The target is the putative ribosomal protein YlxQ from Bacillota.

Target sequence: MNEERLYSFLGIIKKAGKLAAGYNNCIFDIKKDKCKLLIIAENASDNTKDKFESLCKGRKLSYFIFGDKERLGSCIGKASMSVLAIKDENMSKVVQSMFE

Starting nanobody: QVQLVESGGGLVQPGGSLRLSCAASGFPSGYFSRYAMGWFRQAPGQGLEAVAAISTLGSVTYYADSVKGRFTISRDNSKNTLYLQMNSLRAEDTAVYYCAAGKTSVERLRRKAEYWGQGTLVTVSS

In silico complex, binder last:
């Protein structure tokens, strides 16, 4: 039930210019300390999950395994997306509250 | 510190039903809803089998082919509880059933869980 609320909010974050999408863009924003929360798709490849989990743990960056690549892409008006990076602290807290 | 406590096992005739529960507490992140959950079973003389798994918010599920259509996994994040409804039980469903959890995807949980319960015995016999 709450998953549709999260997909809709990810769209709002994208329109606000506070979302990075895709493997390379998310790595770039994580390494620049611009990412406040990472979303990794359930059906992302093991290599993608391993890479981003390692990056997040090494930087004490919060992340969630959520959704599927096709829905993560479509909710922000894009093709399939394995990872999304939220760049806004307050919006990341709203997302985190949905997992409380 | 993590505790997963299964209940609802017992003796049941073929064709019967049981509902397993798993009460969860003590997660490092503090929130049950941040963990994928699953049920595994081990029959006498057999290896451990993933029976069903469910994602953090319940949008993704997995079922072993042997239980599809008969078993239903669910979770209530407000009660920190995982469920397995087992219908149309067969003798081959006899096993110790384990609750399991991990901060991971459903697919990865099937291969490796971080936290385990003590198990509850389900016996399906005439």

All structures here, and the effect of every swap, are computed predictions rather than measurements.

The first step is L57→M in the binder's CDR2, and the predicted interaction keeps about the strength of the starting design. Leucine rests against the target's F66 and F99. The longer, more flexible methionine keeps those contacts and also reaches target M1 and E3, but the extra reach brings no clear benefit. The starting design remains the running best.

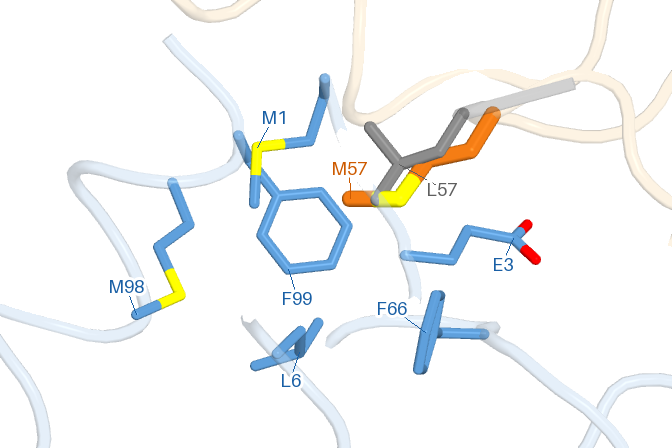
L57→M, with the old side chain in gray, the new one in orange, and target M1, E3, L6, F66, M98 and F99 in blue. In every panel, a dashed line is a polar contact in that particular model; the description keeps to bonds found in a majority of the models.

With L57→I on the binder, predicted affinity decreases relative to the running best. The variant has no reliable placement on the target, so its contacts cannot be read. Isoleucine is as hydrophobic as leucine but branches next to the backbone, which may fit target F66 and F99 less well than leucine or methionine does.

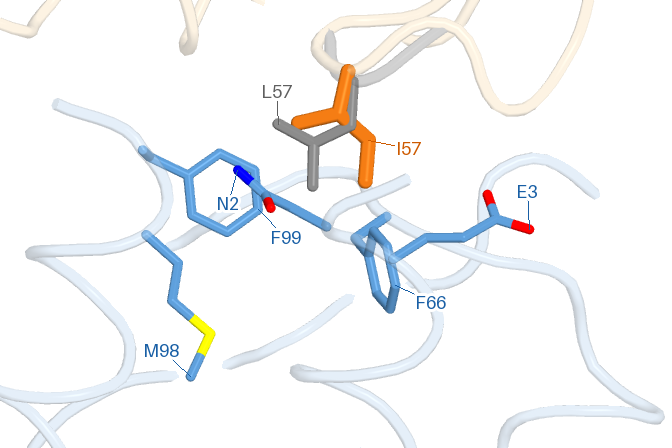
L57→I laid onto the earlier design's pose, with target N2, E3, F66, M98 and F99.

Taken together, R108→K and R111→Y in CDR3 are predicted to disfavor binding strongly. In the running best, binder R108 lies against target K49 and forms salt bridges with D50 and E53, while binder R111 pairs with target D46. Lysine keeps the charge with a shorter reach, and tyrosine drops it. The modelled complex becomes uncertain, and the loss cannot be assigned to either swap alone.

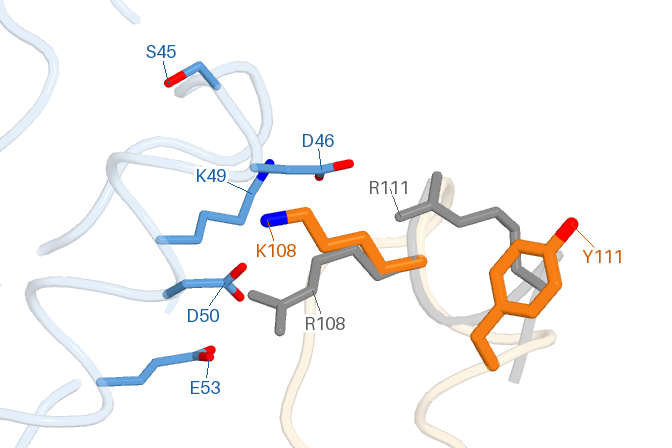
R108→K and R111→Y laid onto the earlier design's pose, with target S45, D46, K49, D50 and E53.

Combining V106→L with R108→N gives a large loss of predicted affinity. Binder V106 hydrogen-bonds to target E42 through its backbone, which leucine could in principle still do, whereas the short, neutral asparagine cannot replace arginine's salt bridges. That makes position 108 the likelier cause, though there is no dependable pose to confirm it.

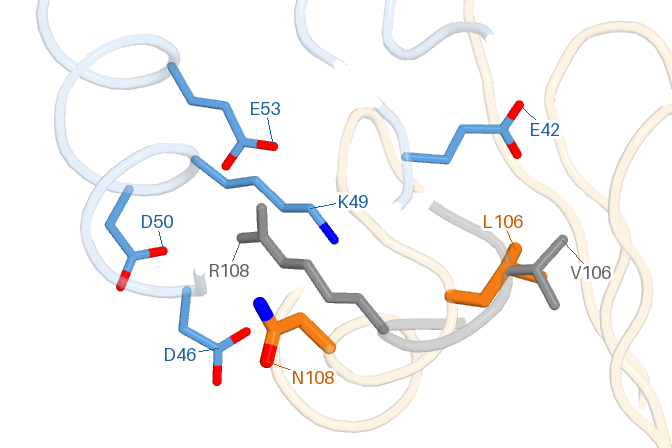
V106→L and R108→N, with target E42, D46, K49, D50 and E53.

For R108→Q alone, the computed call is far worse. Glutamine is fairly long and can donate hydrogen bonds, but it has no charge to offer target D50 and E53, and the binder is no longer placed with confidence. This step isolates position 108 and suggests that the acidic face of this target helix needs more than a polar partner.

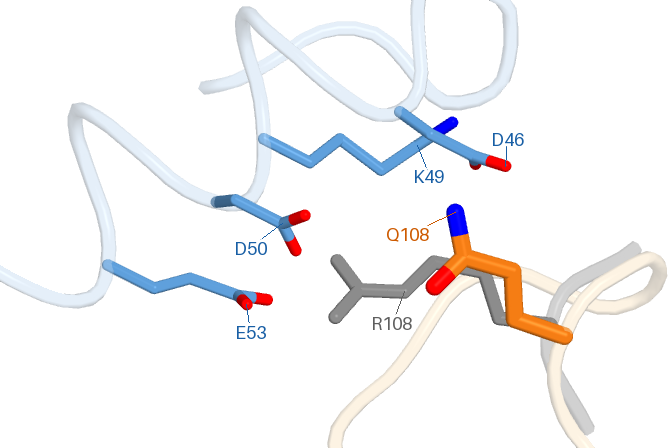
R108→Q laid onto the earlier design's pose, with target D46, K49, D50 and E53.

The modelled interaction of the variant carrying S105→N and R111→A loses much strength against the running best. The binder's small S105 sits against target E42 and K49, where asparagine may be too bulky, and alanine at 111 cannot form the salt bridge to target D46. Either could matter, and the variant's pose is too uncertain to say which.

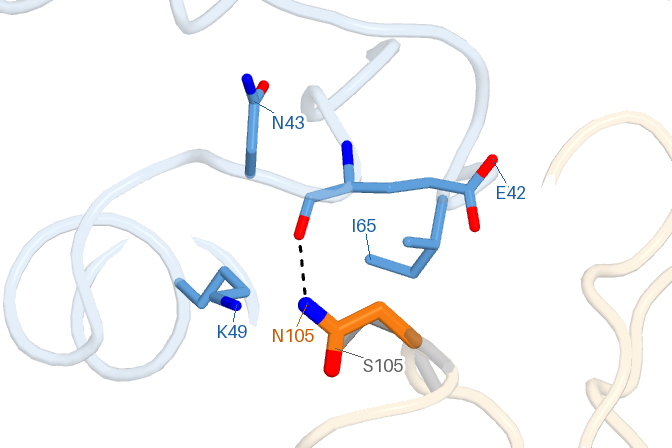
S105→N, with target E42, N43, K49 and I65.

With V60→T in CDR2, predicted affinity roughly matches the running best. Threonine has valine's shape but carries a hydroxyl, and a packing contact with target E42 becomes a hydrogen bond. Elsewhere, binder T104 gains a hydrogen bond to target E53, while binder R111 loses its salt bridge to D46. These changes may offset one another, and V60 stays.

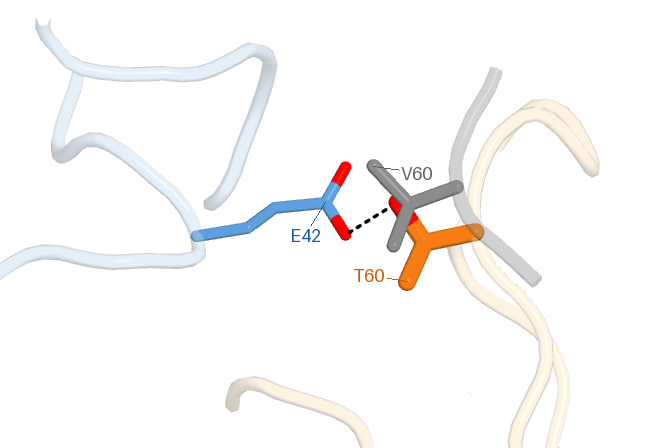
V60→T, with target E42.

Taken on its own, T104→F in CDR3 is predicted to disfavor binding strongly. Threonine only grazes target I65 in the running best, yet with phenylalanine there is no credible pose. A light contact need not mean spare room, and the ring is possibly too large for the space between loop and target.

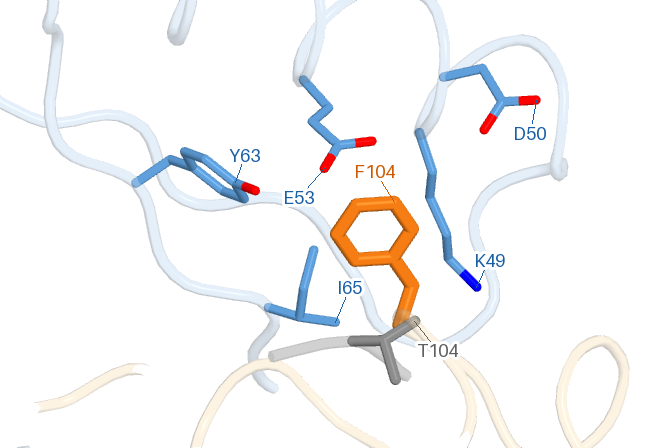
T104→F, with target K49, D50, E53, Y63 and I65.

Pairing T56→I in CDR2 with R111→K in CDR3 gives a predicted affinity gain. Where threonine only brushes target I65 and F99, isoleucine packs against F64 and F99, a natural match of hydrocarbon to aromatic rings. Lysine at 111 gives up the salt bridge to target D46 and just reaches D50, while binder T104 gains a hydrogen bond to target E53. The added packing is a plausible cause, but neither swap is tested alone. Both enter the running best.

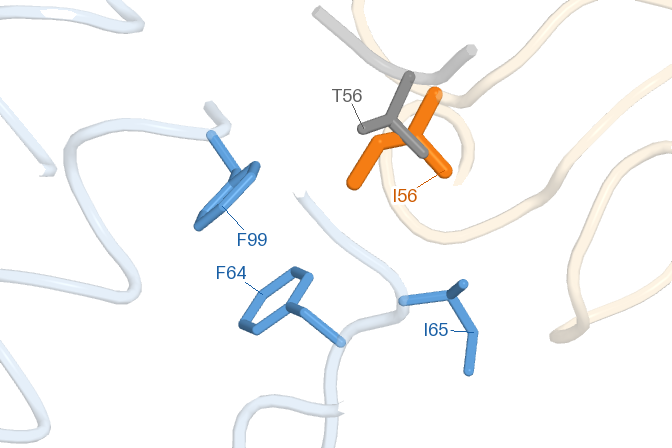
T56→I, with target F64, I65 and F99.

For R108→Y with K111→H, the computed call is far worse. Binder R108 now forms salt bridges with target D46 as well as D50 and E53, while K111 has only its glancing contact with D50. Tyrosine is neutral and histidine mostly so, and the variant finds no convincing placement. Losing the arginine is the likely cause, given the result with glutamine, though histidine may contribute.

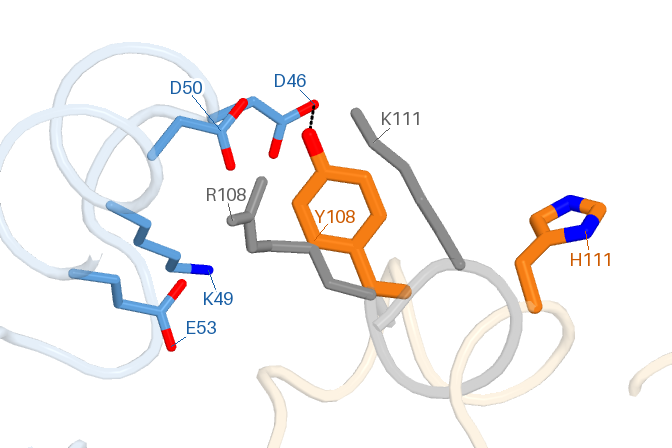
R108→Y and K111→H, with target D46, K49, D50 and E53.

The predicted interaction of the R34→E variant, a swap in CDR1, loses strength against the running best. Arginine at this stage lies on target F64 and hydrogen-bonds to Q96. Glutamate keeps the packing but not the hydrogen bond, and binder R108 also loses its salt bridge to target D46. The cost of reversing the charge may therefore be partly local and partly felt in CDR3.

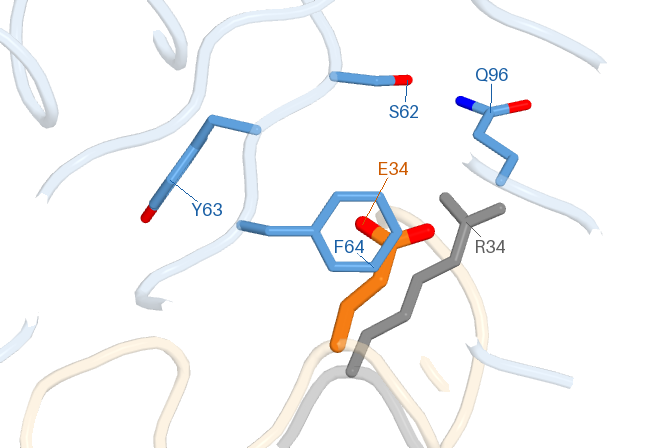
R34→E, with target S62, Y63, F64 and Q96.

With S29→P on the binder, predicted affinity is about level with the running best. Neither serine nor proline makes a lasting target contact from this CDR1 position. The loop seems to tolerate the stiffer residue without profiting from it, and S29 is retained.

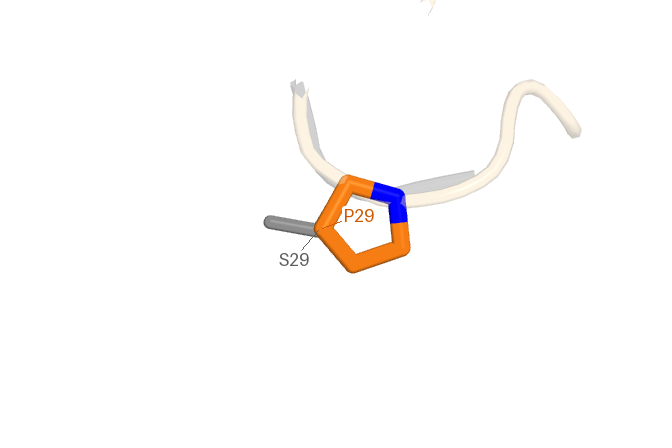
S29→P, with no target residue near enough to be drawn.

Taken together, R34→S in CDR1 and K103→R in CDR3 are expected to disfavor binding strongly. Serine still touches target F64 but loses the hydrogen bond to Q96. Binder K103 packs against target Y63 and bonds to it through its own backbone; arginine keeps the packing, with a hydrogen bond to the backbone of Y63. These modest changes do not explain so large a loss.

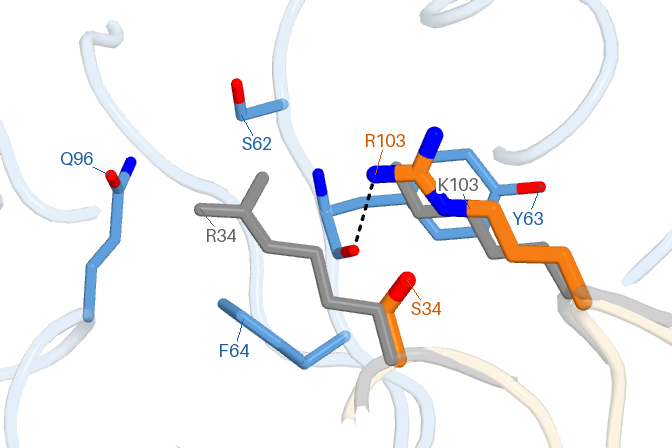
R34→S and K103→R, with target S62, Y63, F64 and Q96.

The swap T104→N leads to a large loss of predicted affinity. In the running best, threonine hydrogen-bonds to target E53. Asparagine could also donate such a bond, yet the variant cannot be placed reliably. Since phenylalanine fares badly here too, the position seems to depend on threonine's compact, branched shape, with polarity alone not enough.

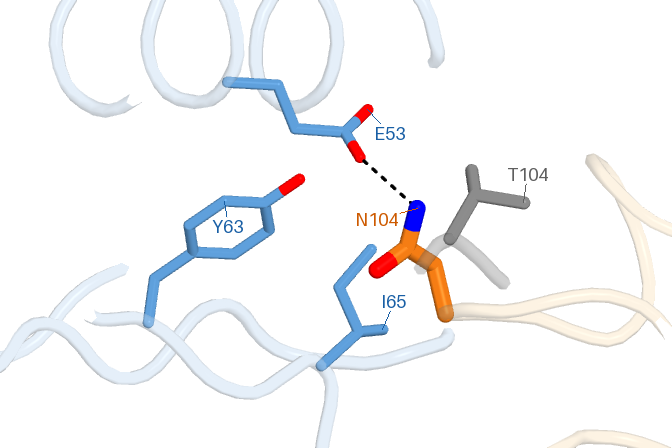
T104→N, with target E53, Y63 and I65.

For V106→P in CDR3, the computed call is better. Proline, which has no backbone NH, gives up valine's backbone hydrogen bond to target E42 and only skims that residue. Binder S105 also stops packing against E42, and binder E107 no longer sits close to its like charge. Relief of that repulsion, or a stiffer loop, may outweigh the lost contacts. P106 is carried forward.

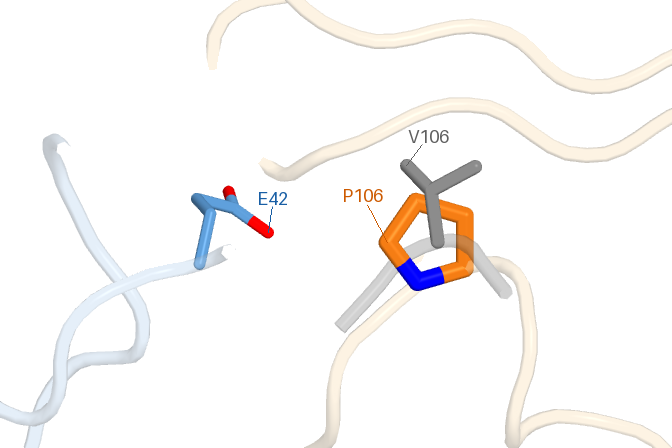
V106→P, with target E42.

The modelled interaction of the K103→Q variant gains strength over the running best. Glutamine makes the same backbone hydrogen bond to target Y63 as lysine and packs against it likewise, so the contacts do not account for the gain. Removing a positive charge near target K57 is one possible reason. Q103 joins the running best.

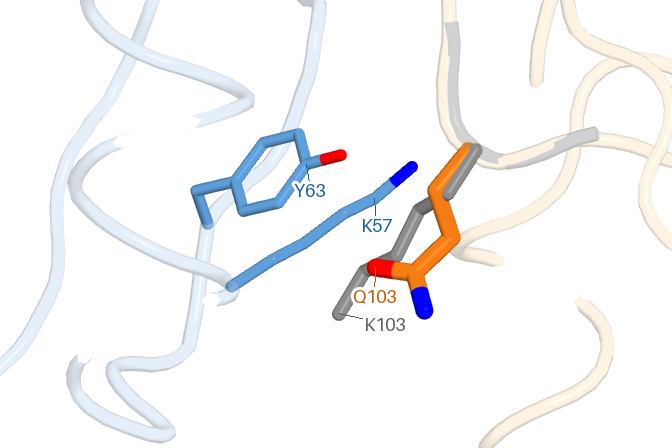
K103→Q, with target K57 and Y63.

With S33→I in CDR1 and Q103→S in CDR3, predicted affinity decreases. Isoleucine lies against target F99 and E100 but lacks the hydroxyl with which S33 bonds to the backbone of F99. Serine at 103 keeps the backbone bond to target Y63 and adds hydrogen bonds to K57 and Y63, yet no longer packs against the tyrosine. One position trades a hydrogen bond for packing and the other does the reverse, and either trade could be the costly one.

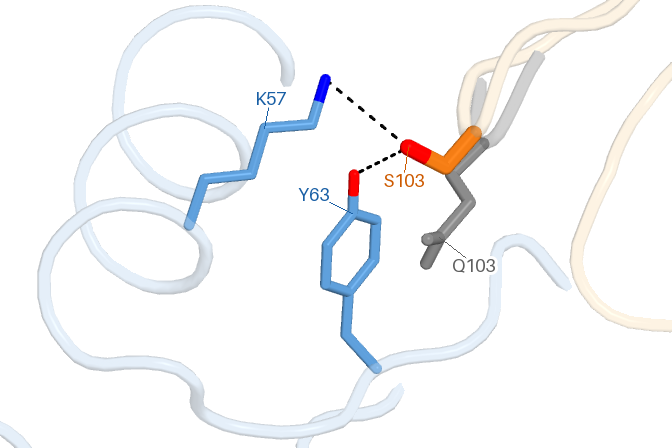
Q103→S, with target K57 and Y63.

As a pair, R34→K and E107→D are predicted to disfavor binding. Lysine stays against target F64 but lacks the hydrogen bonds that arginine now makes to S62 and Q96. In CDR3, the shorter aspartate loses glutamate's salt bridge to target K49 while remaining near the like charge of D46. Both swaps conserve charge, so reach and bonding geometry probably matter at one position or both.

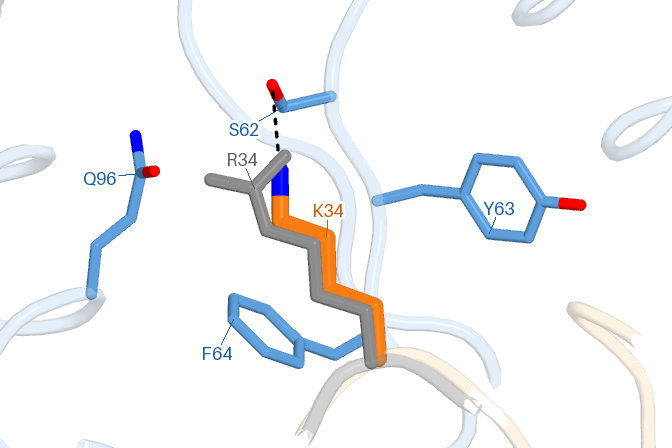
R34→K, with target S62, Y63, F64 and Q96.

The swap R108→S brings a large loss of predicted affinity. Serine makes no stable contact with the target, giving up arginine's salt bridges to D46, D50 and E53 and its packing against K49. Binder S55 and S59 gain hydrogen bonds to target E42, and binder K112 gains a salt bridge to E53, but these apparently cannot replace the arginine.

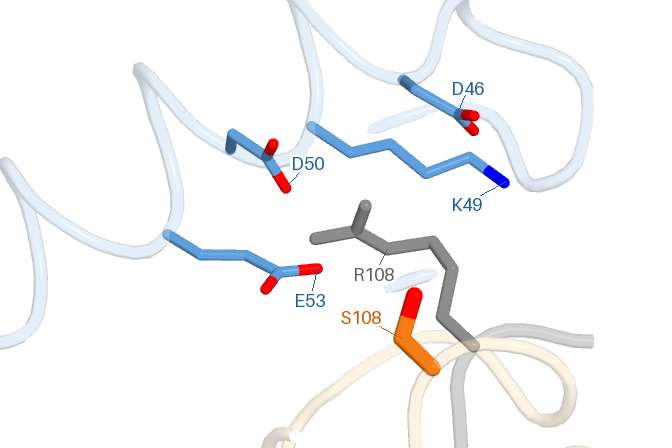
R108→S, with target D46, K49, D50 and E53.

The best design overall carries T56→I, K103→Q, V106→P and R111→K. It is predicted to bind far better than the starting design, and its interface is modelled with confidence.

Final sequence: QVQLVESGGGLVQPGGSLRLSCAASGFPSGYFSRYAMGWFRQAPGQGLEAVAAISILGSVTYYADSVKGRFTISRDNSKNTLYLQMNSLRAEDTAVYYCAAGQTSPERLRKKAEYWGQGTLVTVSS

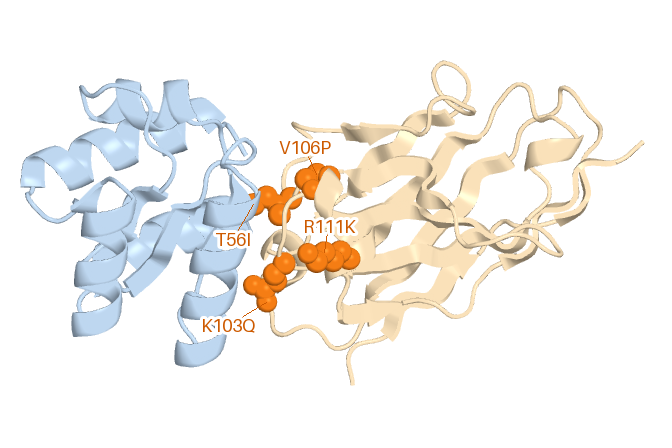
The whole final complex, with the target in pale blue, the binder in pale orange, and the side chains that differ from the start as orange spheres.

The predictions most clearly favor an arginine at binder position 108, facing D46, D50 and E53 on the target's helix; every variant without it fares far worse. They also favor threonine at 104, bonded to target E53. Around these, the best design pairs binder S105 and E107 with target K49, binder K112 with target D50, and binder E114 with target K57, although none of those positions is tested alone. In the same loop, proline is preferred to valine at 106, and glutamine to lysine at 103, against target Y63. A salt bridge from position 111 appears dispensable.

Against the target's aromatic patch of F64, F66 and F99, the favored design presents hydrophobic side chains: isoleucine at 56 and leucine at 57, where methionine does about as well. Beside them it keeps hydrogen-bond donors, with binder S33 reaching the backbone of target F99 and binder R34 reaching S62 and Q96 while lying on F64. Binder positions 29 and 60 tolerate the swaps tried.

The predictions argue against replacing R108, putting an aromatic ring or an amide at 104, branching next to the backbone at 57, or reversing the charge at 34. Conservative swaps also deserve caution, since on this target shape and reach appear to matter even when charge or hydrophobicity is preserved.